The target is a bacterial gamma-butyrobetaine hydroxylase-like N-terminal domain-containing protein.

Its sequence is: MIAPKEIRKQGGKSLKITWSDNHPSEYTFRLLRQNCQCAMCVDERSGAQILKKEEVPVALDGLQVNIVGNYALGITFGDGHSTGIFVYKHLRKICPCEQCKAESKPAEAKIYLDKEDLKTRVD

The starting binder, a nanobody numbered sequentially along its chain, is: EVQLVESGGGLVQPGGSLRLSCAASGRISSTYFIGWFRQAPGKGRELVASIAWSGDLKYYPDSVEGRFTISRDNAKRMVYLQMNSLRAEDTAVYYCAASRKLLGPDEPAYWGQGTQVTVSS

Modelled complex:
Amino acid sequence: MIAPKEIRKQGGKSLKITWSDNHPSEYTFRLLRQNCQCAMCVDERSGAQILKKEEVPVALDGLQVNIVGNYALGITFGDGHSTGIFVYKHLRKICPCEQCKAESKPAEAKIYLDKEDLKTRVD
Amino acid sequence: EVQLVESGGGLVQPGGSLRLSCAASGRISSTYFIGWFRQAPGKGRELVASIAWSGDLKYYPDSVEGRFTISRDNAKRMVYLQMNSLRAEDTAVYYCAASRKLLGPDEPAYWGQGTQVTVSS
């Protein structure tokens, strides 16, 4: 079960988390805000994005971080948004490091490329 | 009732190290953090590190980046602050406190009396 072991606020603009598997993640508060899944940011019924991600301030601060249950962080952002609850599995999934990006893409890309490549070339 | 008693302050040269101790007595909820705060003359109190009373979670603000390490010894009911590479601007009264918040402004429920740290050449 994934959980944070250490959290550092870096330069007033990012949060560095060392996870229970020792993986290091660094999130700007802007990135966290852009990935907020609360009802003010994402329509729960349709999944449509309500938040316009480009409108999130570039230099967004995190004002308060709280533990929520055993599985999430609550974050209050410098733009006044306080309804953000970030499940640890979600945070771990959106880690922006190159290793995590590479691991999330190859399986999906392989599946899609195989199907579309076959369609295109076997005509 | 929770009581917190700090020790380990003193005079140290720039670049030196110092270890502060916080002895906790009474019942502390598992949802609390023990934090170290400091107050320089004429300034407000600022958090420099915190650690969950239960579990392994630690937090460090950006003002002490990399120079301070917090730890806990549950058997002794002690929380420690290891301070390395000390600078003149680290001169302050250091307080141990118990809080439900990890980051940001909050009023801790319990405070110690403080221990003076002076960094002077």

Nothing here has been measured: every structure and every outcome is a computed prediction.

What happens when the binder takes L57->M in CDR2 together with L102->P in CDR3? The modelled interface deteriorates sharply, and no reliable pose is found. In the starting design, our first parent, L57 rests against the target's P4, K5, E6, I7 and I67, while L102 lies on the target's V65. Methionine is more flexible than leucine, and proline restricts the backbone and removes its NH. Either replacement could be responsible, and neither is kept.

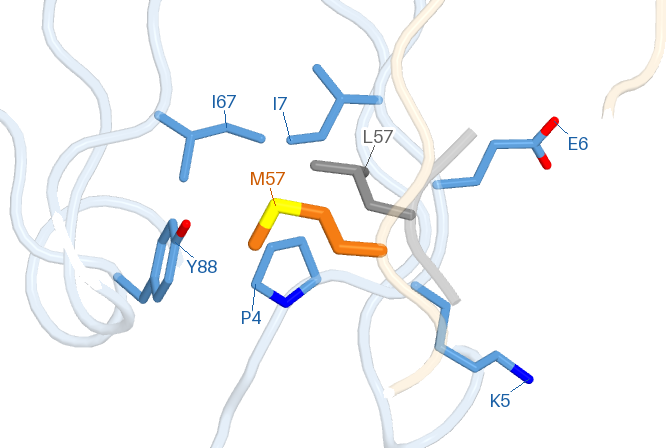
L57->M, with the old side chain in gray, the new one in orange, and the target's P4, K5, E6, I7, I67 and Y88 in blue. Each close-up shows one of several predicted models, with close polar atoms joined by dashes; the description keeps to bonds found in a majority of the models.

How does the binder respond to A52->P in CDR2? It is predicted to bind far more weakly, with no convincing placement on the target. A52 has no consistent target contact to lose, so the cause is probably indirect: proline may distort the backbone leading into the binding part of CDR2. The parent stays.

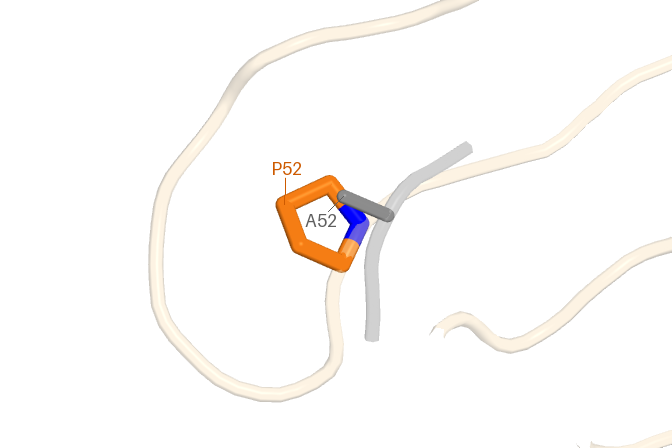
A52->P, with no target residue near enough to be drawn.

What about Y59->F in CDR2 with K101->N in CDR3? This pair is superior by the score. Y59 lay against the target's I7, R8 and K9, and F59, lacking the hydroxyl, keeps just I7. K101 leaned on the target's Q64 and hydrogen-bonded to N66, whereas the shorter, neutral N101 only grazes Q64, V65 and N66. The thinner contacts do not explain the gain, and we cannot assign it to either replacement. Both enter the new parent.

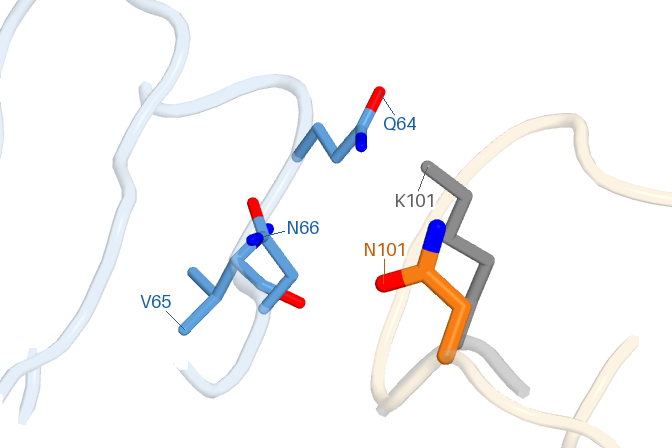
K101->N beside the target's Q64, V65 and N66.

Suppose CDR2 receives D56->G, L57->A and F59->N at once: what follows? Predicted binding is much weaker, and the model cannot settle on a pose. D56 merely brushed the target's K5, but L57 covered P4, K5, I7 and I67, and F59 also met I7. Shrinking the leucine and trading the ring for an amide plausibly strips nonpolar cover from those isoleucines, while glycine may loosen the loop. All three are dropped.

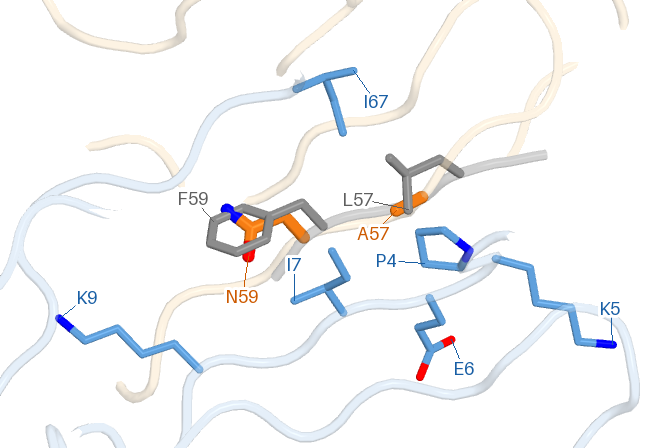
L57->A and F59->N laid onto the parent's pose, near the target's P4, K5, I7, K9 and I67.

Where do L57->F and F59->H take the binder? To a far inferior score and an uncertain pose. A flat, bulky phenylalanine may not fit where leucine nestles among the target's P4, I7 and I67, and histidine offers I7 a more polar ring than before. The two effects cannot be separated, and the parent is unchanged.

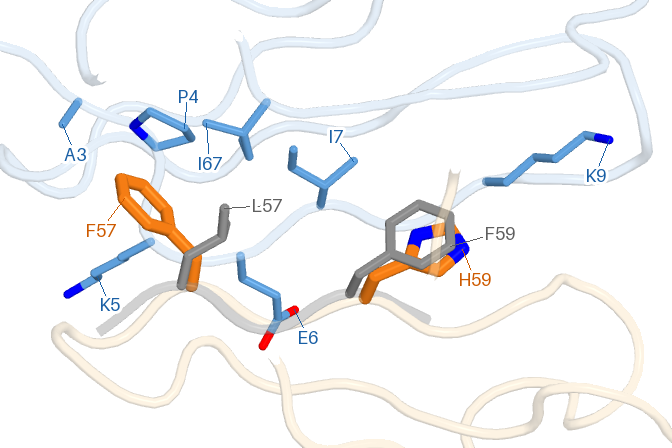
L57->F and F59->H laid onto the parent's pose, near the target's P4, K5, I7, K9 and I67.

What comes of L57->P, L102->Q and L103->R? The modelled interface deteriorates so badly that no dependable pose remains. Proline could bend the binder's backbone just ahead of K58, which pairs with the target's backbone at K5 and I7. In CDR3, L102 sat against the target's V65, N66 and I67, and L103 made a backbone hydrogen bond with V65. Polar and charged replacements seem ill suited to that partly greasy surface, though any of the three could be at fault. None is retained.

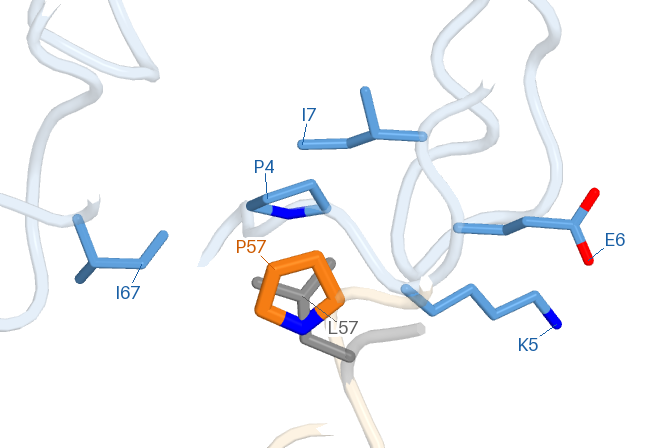
L57->P laid onto the parent's pose, by the target's P4, K5, E6, I7 and I67.

How do L57->W, K58->D and N101->Q fare together? Very poorly by the score, with no trustworthy pose. Tryptophan is much larger than the leucine seated on the target's P4 and I7. The binder's K58 bonds through its backbone, which aspartate could do in principle, but aspartate is a poor strand former and brings negative charge near the target's E6. N101 had only light contacts to lose. These remain possibilities, and the parent stands.

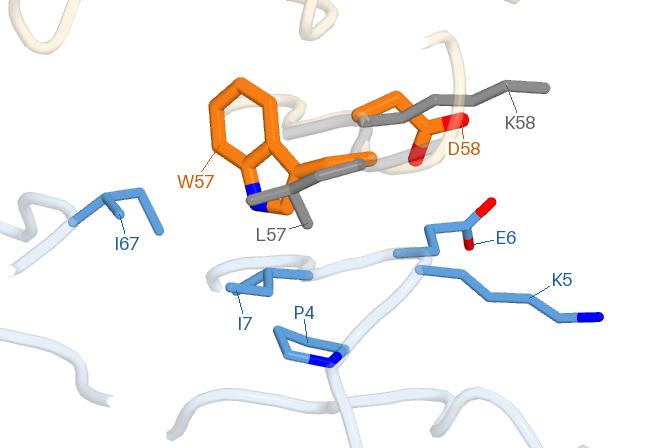
L57->W and K58->D laid onto the parent's pose, alongside the target's P4, K5, E6, I7 and I67.

What does L103->T do by itself in CDR3? The binder is predicted to bind more tightly. L103 had a backbone hydrogen bond with the target's V65; T103 instead sits against N66 and hydrogen-bonds to the backbone of I67. The binder's F59 also gains contact with I67. The small polar residue seems to let CDR3 settle further along the target's strand, and this design becomes the parent.

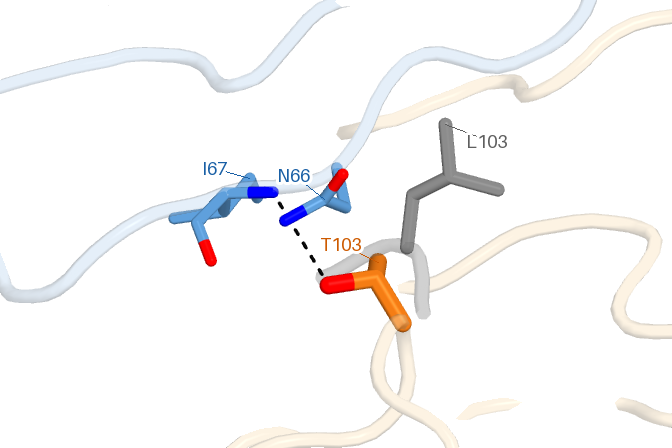
L103->T, with the old binder laid onto the new pose, next to the target's N66 and I67.

And what of S99->I, also in CDR3? The result is inferior by the score. Neither serine nor isoleucine holds a steady target contact, yet the interface rearranges. F59 leaves the target's V65 and I67 for K9, the binder's D62 engages K9 and Q10, and T103 loses its bond to I67. Isoleucine may reshape the loop in a way that does not suit threonine at 103. The parent keeps S99.

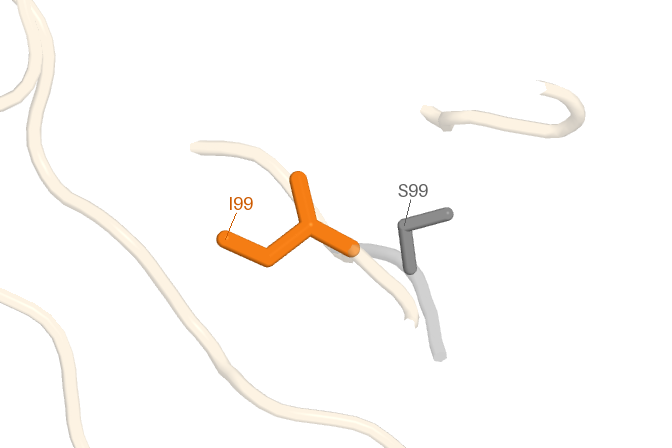
S99->I, with the old binder laid onto the new pose and no target residue close enough to show.

What is the effect of F33->H in CDR1 with F59->V? The modelled interface deteriorates severely and the pose becomes unreliable. F33 rested on the target's I67, and F59 spanned I7, V65 and I67. Valine is nonpolar but probably too short to span that patch, and histidine makes a more polar neighbour for I67. The pair is set aside.

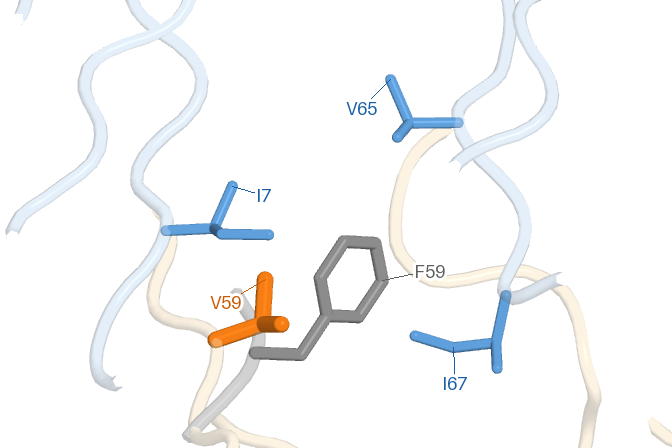
F59->V facing the target's I7, V65 and I67.

What if the binder carries L57->I and F59->W? It is predicted to bind much more weakly, and no clear pose emerges. Both replacements are hydrophobic, which suggests that shape matters too. Isoleucine branches closer to the backbone than the leucine lying on the target's P4, K5 and I7, and tryptophan may crowd the space over I7, V65 and I67. Neither is adopted.

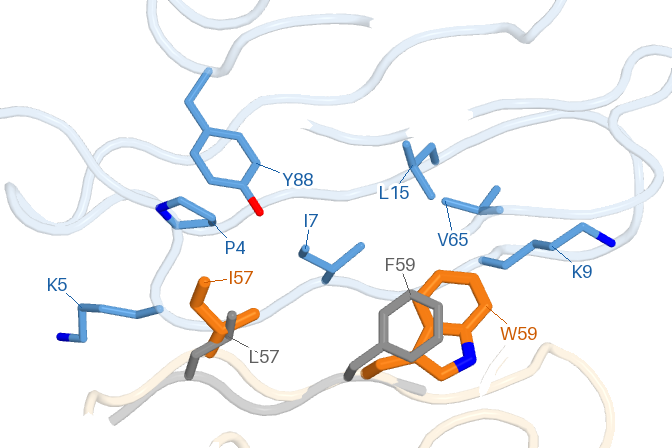
L57->I and F59->W among the target's P4, K5, I7, K9, L15, V65 and Y88.

How does L57->R perform alone? It is far inferior by the score, leaving the binder without a credible placement. Here the loss belongs to one position. Arginine puts a long, charged side chain where leucine met the target's nonpolar P4 and I7, close to the like-charged K5. A site that needs leucine's shape and greasiness would fit this result and the earlier ones at 57, so L57 stays.

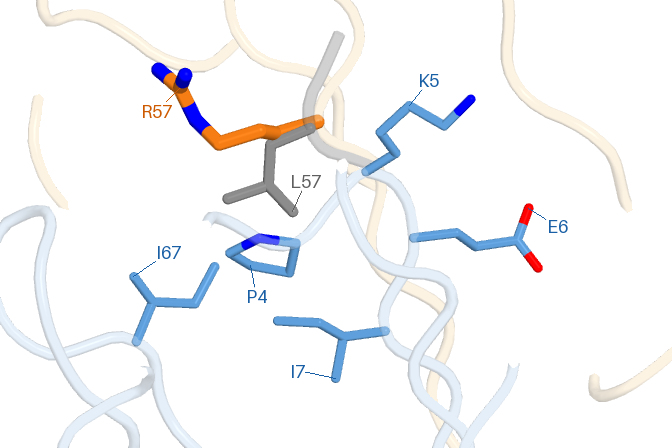
L57->R laid onto the parent's pose, near the target's P4, K5, E6, I7 and I67.

What do F33->K, F59->M and T103->M produce? A large drop in predicted binding. K33 only skims the target's I67, against which F33 had rested. M59 keeps V65 but loses I7 and I67, and M103 finds no stable partner in place of threonine's contacts with N66 and I67. A hydrogen bond gained between the binder's D62 and the backbone of the target's G12 evidently does not compensate. The loss belongs to the combination, which is discarded.

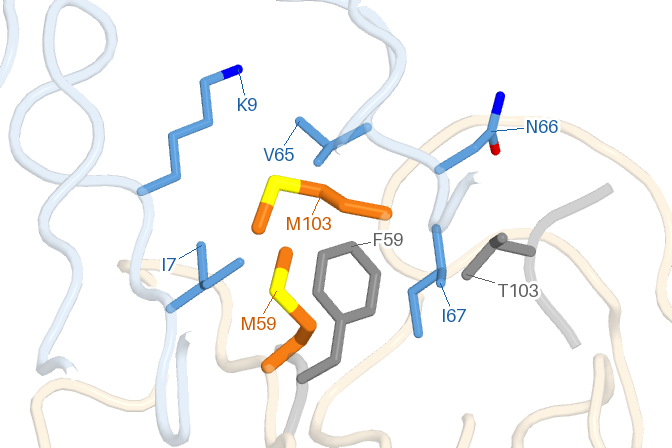
F59->M and T103->M with the target's I7, K9, V65, N66 and I67.

What does the single replacement F59->S bring? The modelled interface deteriorates drastically, with no well-defined pose. Serine is small and polar and cannot cover the target's I7, V65 and I67 as the ring did. Taken with the other variants at 59, this suggests a need for a largely nonpolar ring of about phenylalanine's size. F59 remains.

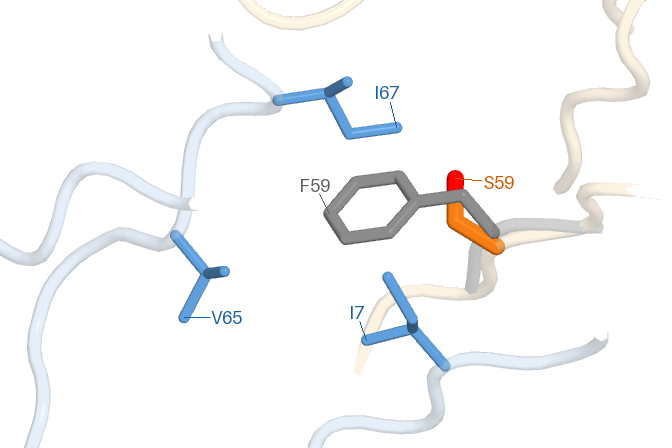
F59->S opposite the target's I7, V65 and I67.

How does the binder take N101->G? It is predicted to bind more weakly. Asparagine and glycine both make only glancing contact with the target's I67, so the contacts offer no explanation. Glycine may simply leave CDR3 too flexible. We keep N101.

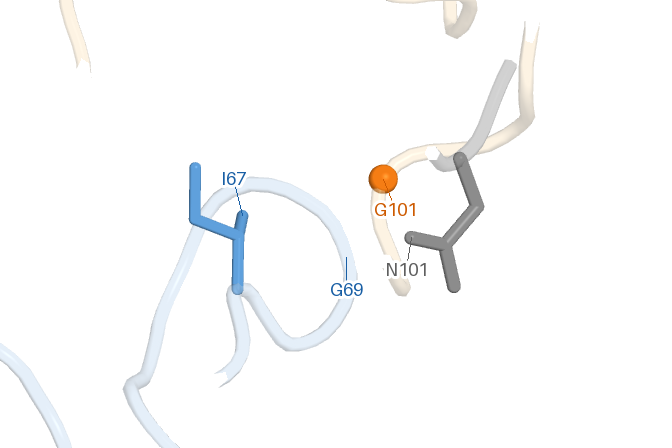
N101->G near the target's I67 and G69.

What happens when F33->L, S99->I and T103->M come together? The modelled interface improves. L33 only brushes the target's I67, and I99 still has no steady contact. M103 gives up threonine's contacts with N66 and I67, but lies against K9, L63, Q64 and V65 and forms a backbone hydrogen bond with V65. Elsewhere, L57 gains the target's E6, F59 moves from V65 and I67 to K9, and D62 pairs with the backbone of K9.

Those shifts toward K9 also appeared with S99->I alone, so isoleucine may favor an arrangement that a long, nonpolar residue at 103 can exploit. That is an inference, since both replacements appeared in inferior designs and F33->L is never tested alone. All three pass into the new parent.

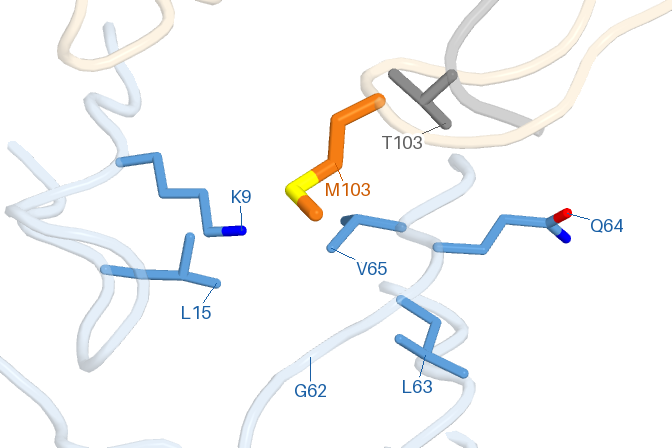
T103->M, with the old binder laid onto the new pose, among the target's K9, L15, L63, Q64 and V65.

What follows from A52->G in CDR2 and P105->M in CDR3? The design is far inferior by the score, and its pose shifts. A52 lightly touched the target's I67, and P105 grazed L63 and Q64; neither replacement holds a contact. F59 slides from the target's K9 back to V65 and I67, while D62 loses its hold on K9 and Q10. Both replacements free the backbone, which may unsettle the loops. The parent is retained.

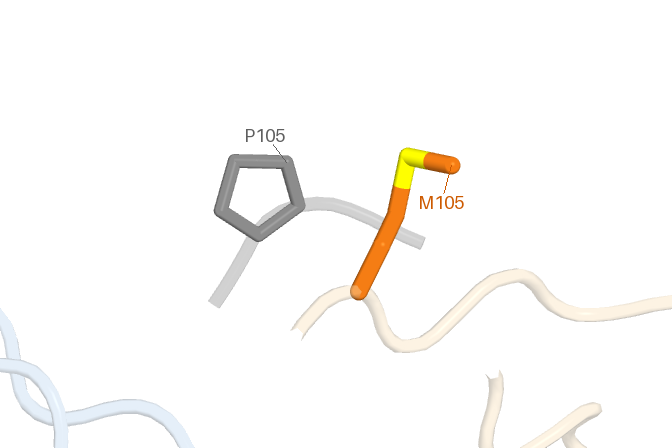
P105->M, with the old binder laid onto the new pose and no target residue within drawing range.

What does K58->Y do in CDR2? The binder is predicted to bind far more weakly. Y58 preserves the backbone hydrogen bonds with the target's K5 and I7 and adds contact with E6, while the binder's L102 gains I7, so the contacts do not account for the loss. Perhaps lysine's positive charge helps near the acidic E6, which would also fit the step containing K58->D. K58 stays.

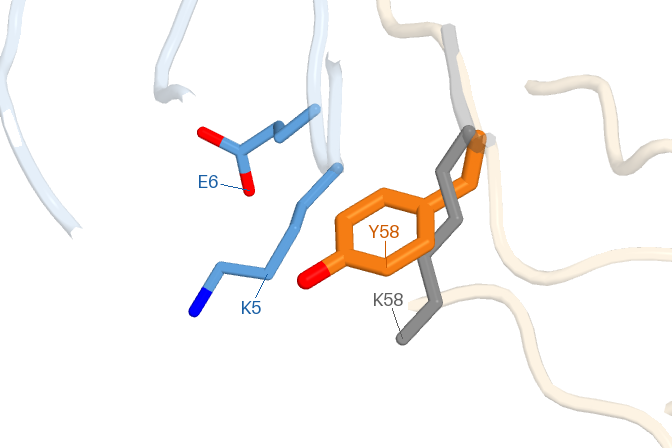
K58->Y beside the target's K5 and E6.

The best design overall is therefore the parent carrying F33->L, Y59->F, S99->I, K101->N and L103->M, and it is predicted to bind far more tightly than the start.

Its sequence is: EVQLVESGGGLVQPGGSLRLSCAASGRISSTYLIGWFRQAPGKGRELVASIAWSGDLKFYPDSVEGRFTISRDNAKRMVYLQMNSLRAEDTAVYYCAAIRNLMGPDEPAYWGQGTQVTVSS

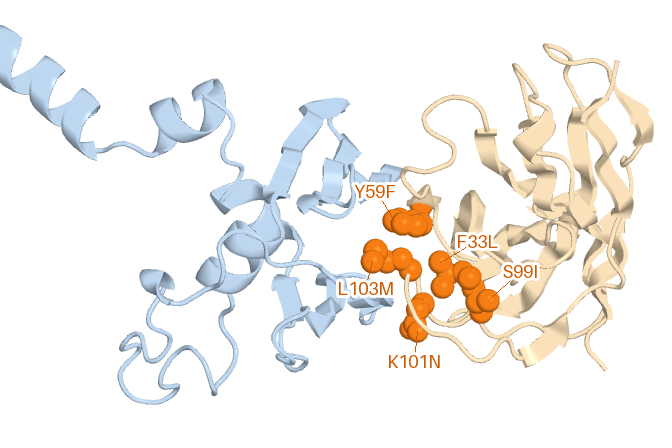
The whole final complex, with the target in pale blue, the binder in pale orange, and side chains that differ from the start as orange spheres.

So what does this target want? The predictions favor a binder that pairs backbone to backbone with its strand from K5 to K9, through the binder's K58, Y60 and D62. Y60 also lies on the target's E6 and R8, and D62 reaches Q10, G11 and G12, though neither position was varied. Alongside this pairing, the predictions favor leucine at 57 over the target's P4, I7 and I67, lysine at 58, and phenylalanine at 59 against I7 and K9.

In CDR3, the favored arrangement has N101 hydrogen-bonding to the target's Q64, with L102 and M103 both bonding to the backbone of V65. The nonpolar L102 covers V65 and I67, and the long M103 reaches K9 and L63. Position 103 seems to depend on its surroundings: threonine serves with F33 and S99, and methionine with L33 and I99.

The predictions argue against charge at 57, a small polar residue at 59, tyrosine at 58, proline at 52 and glycine at 101. They also counsel caution with hydrophobic swaps at 57 and 59, and with residues that hardly touch the target, since these may hold the binding loops in shape.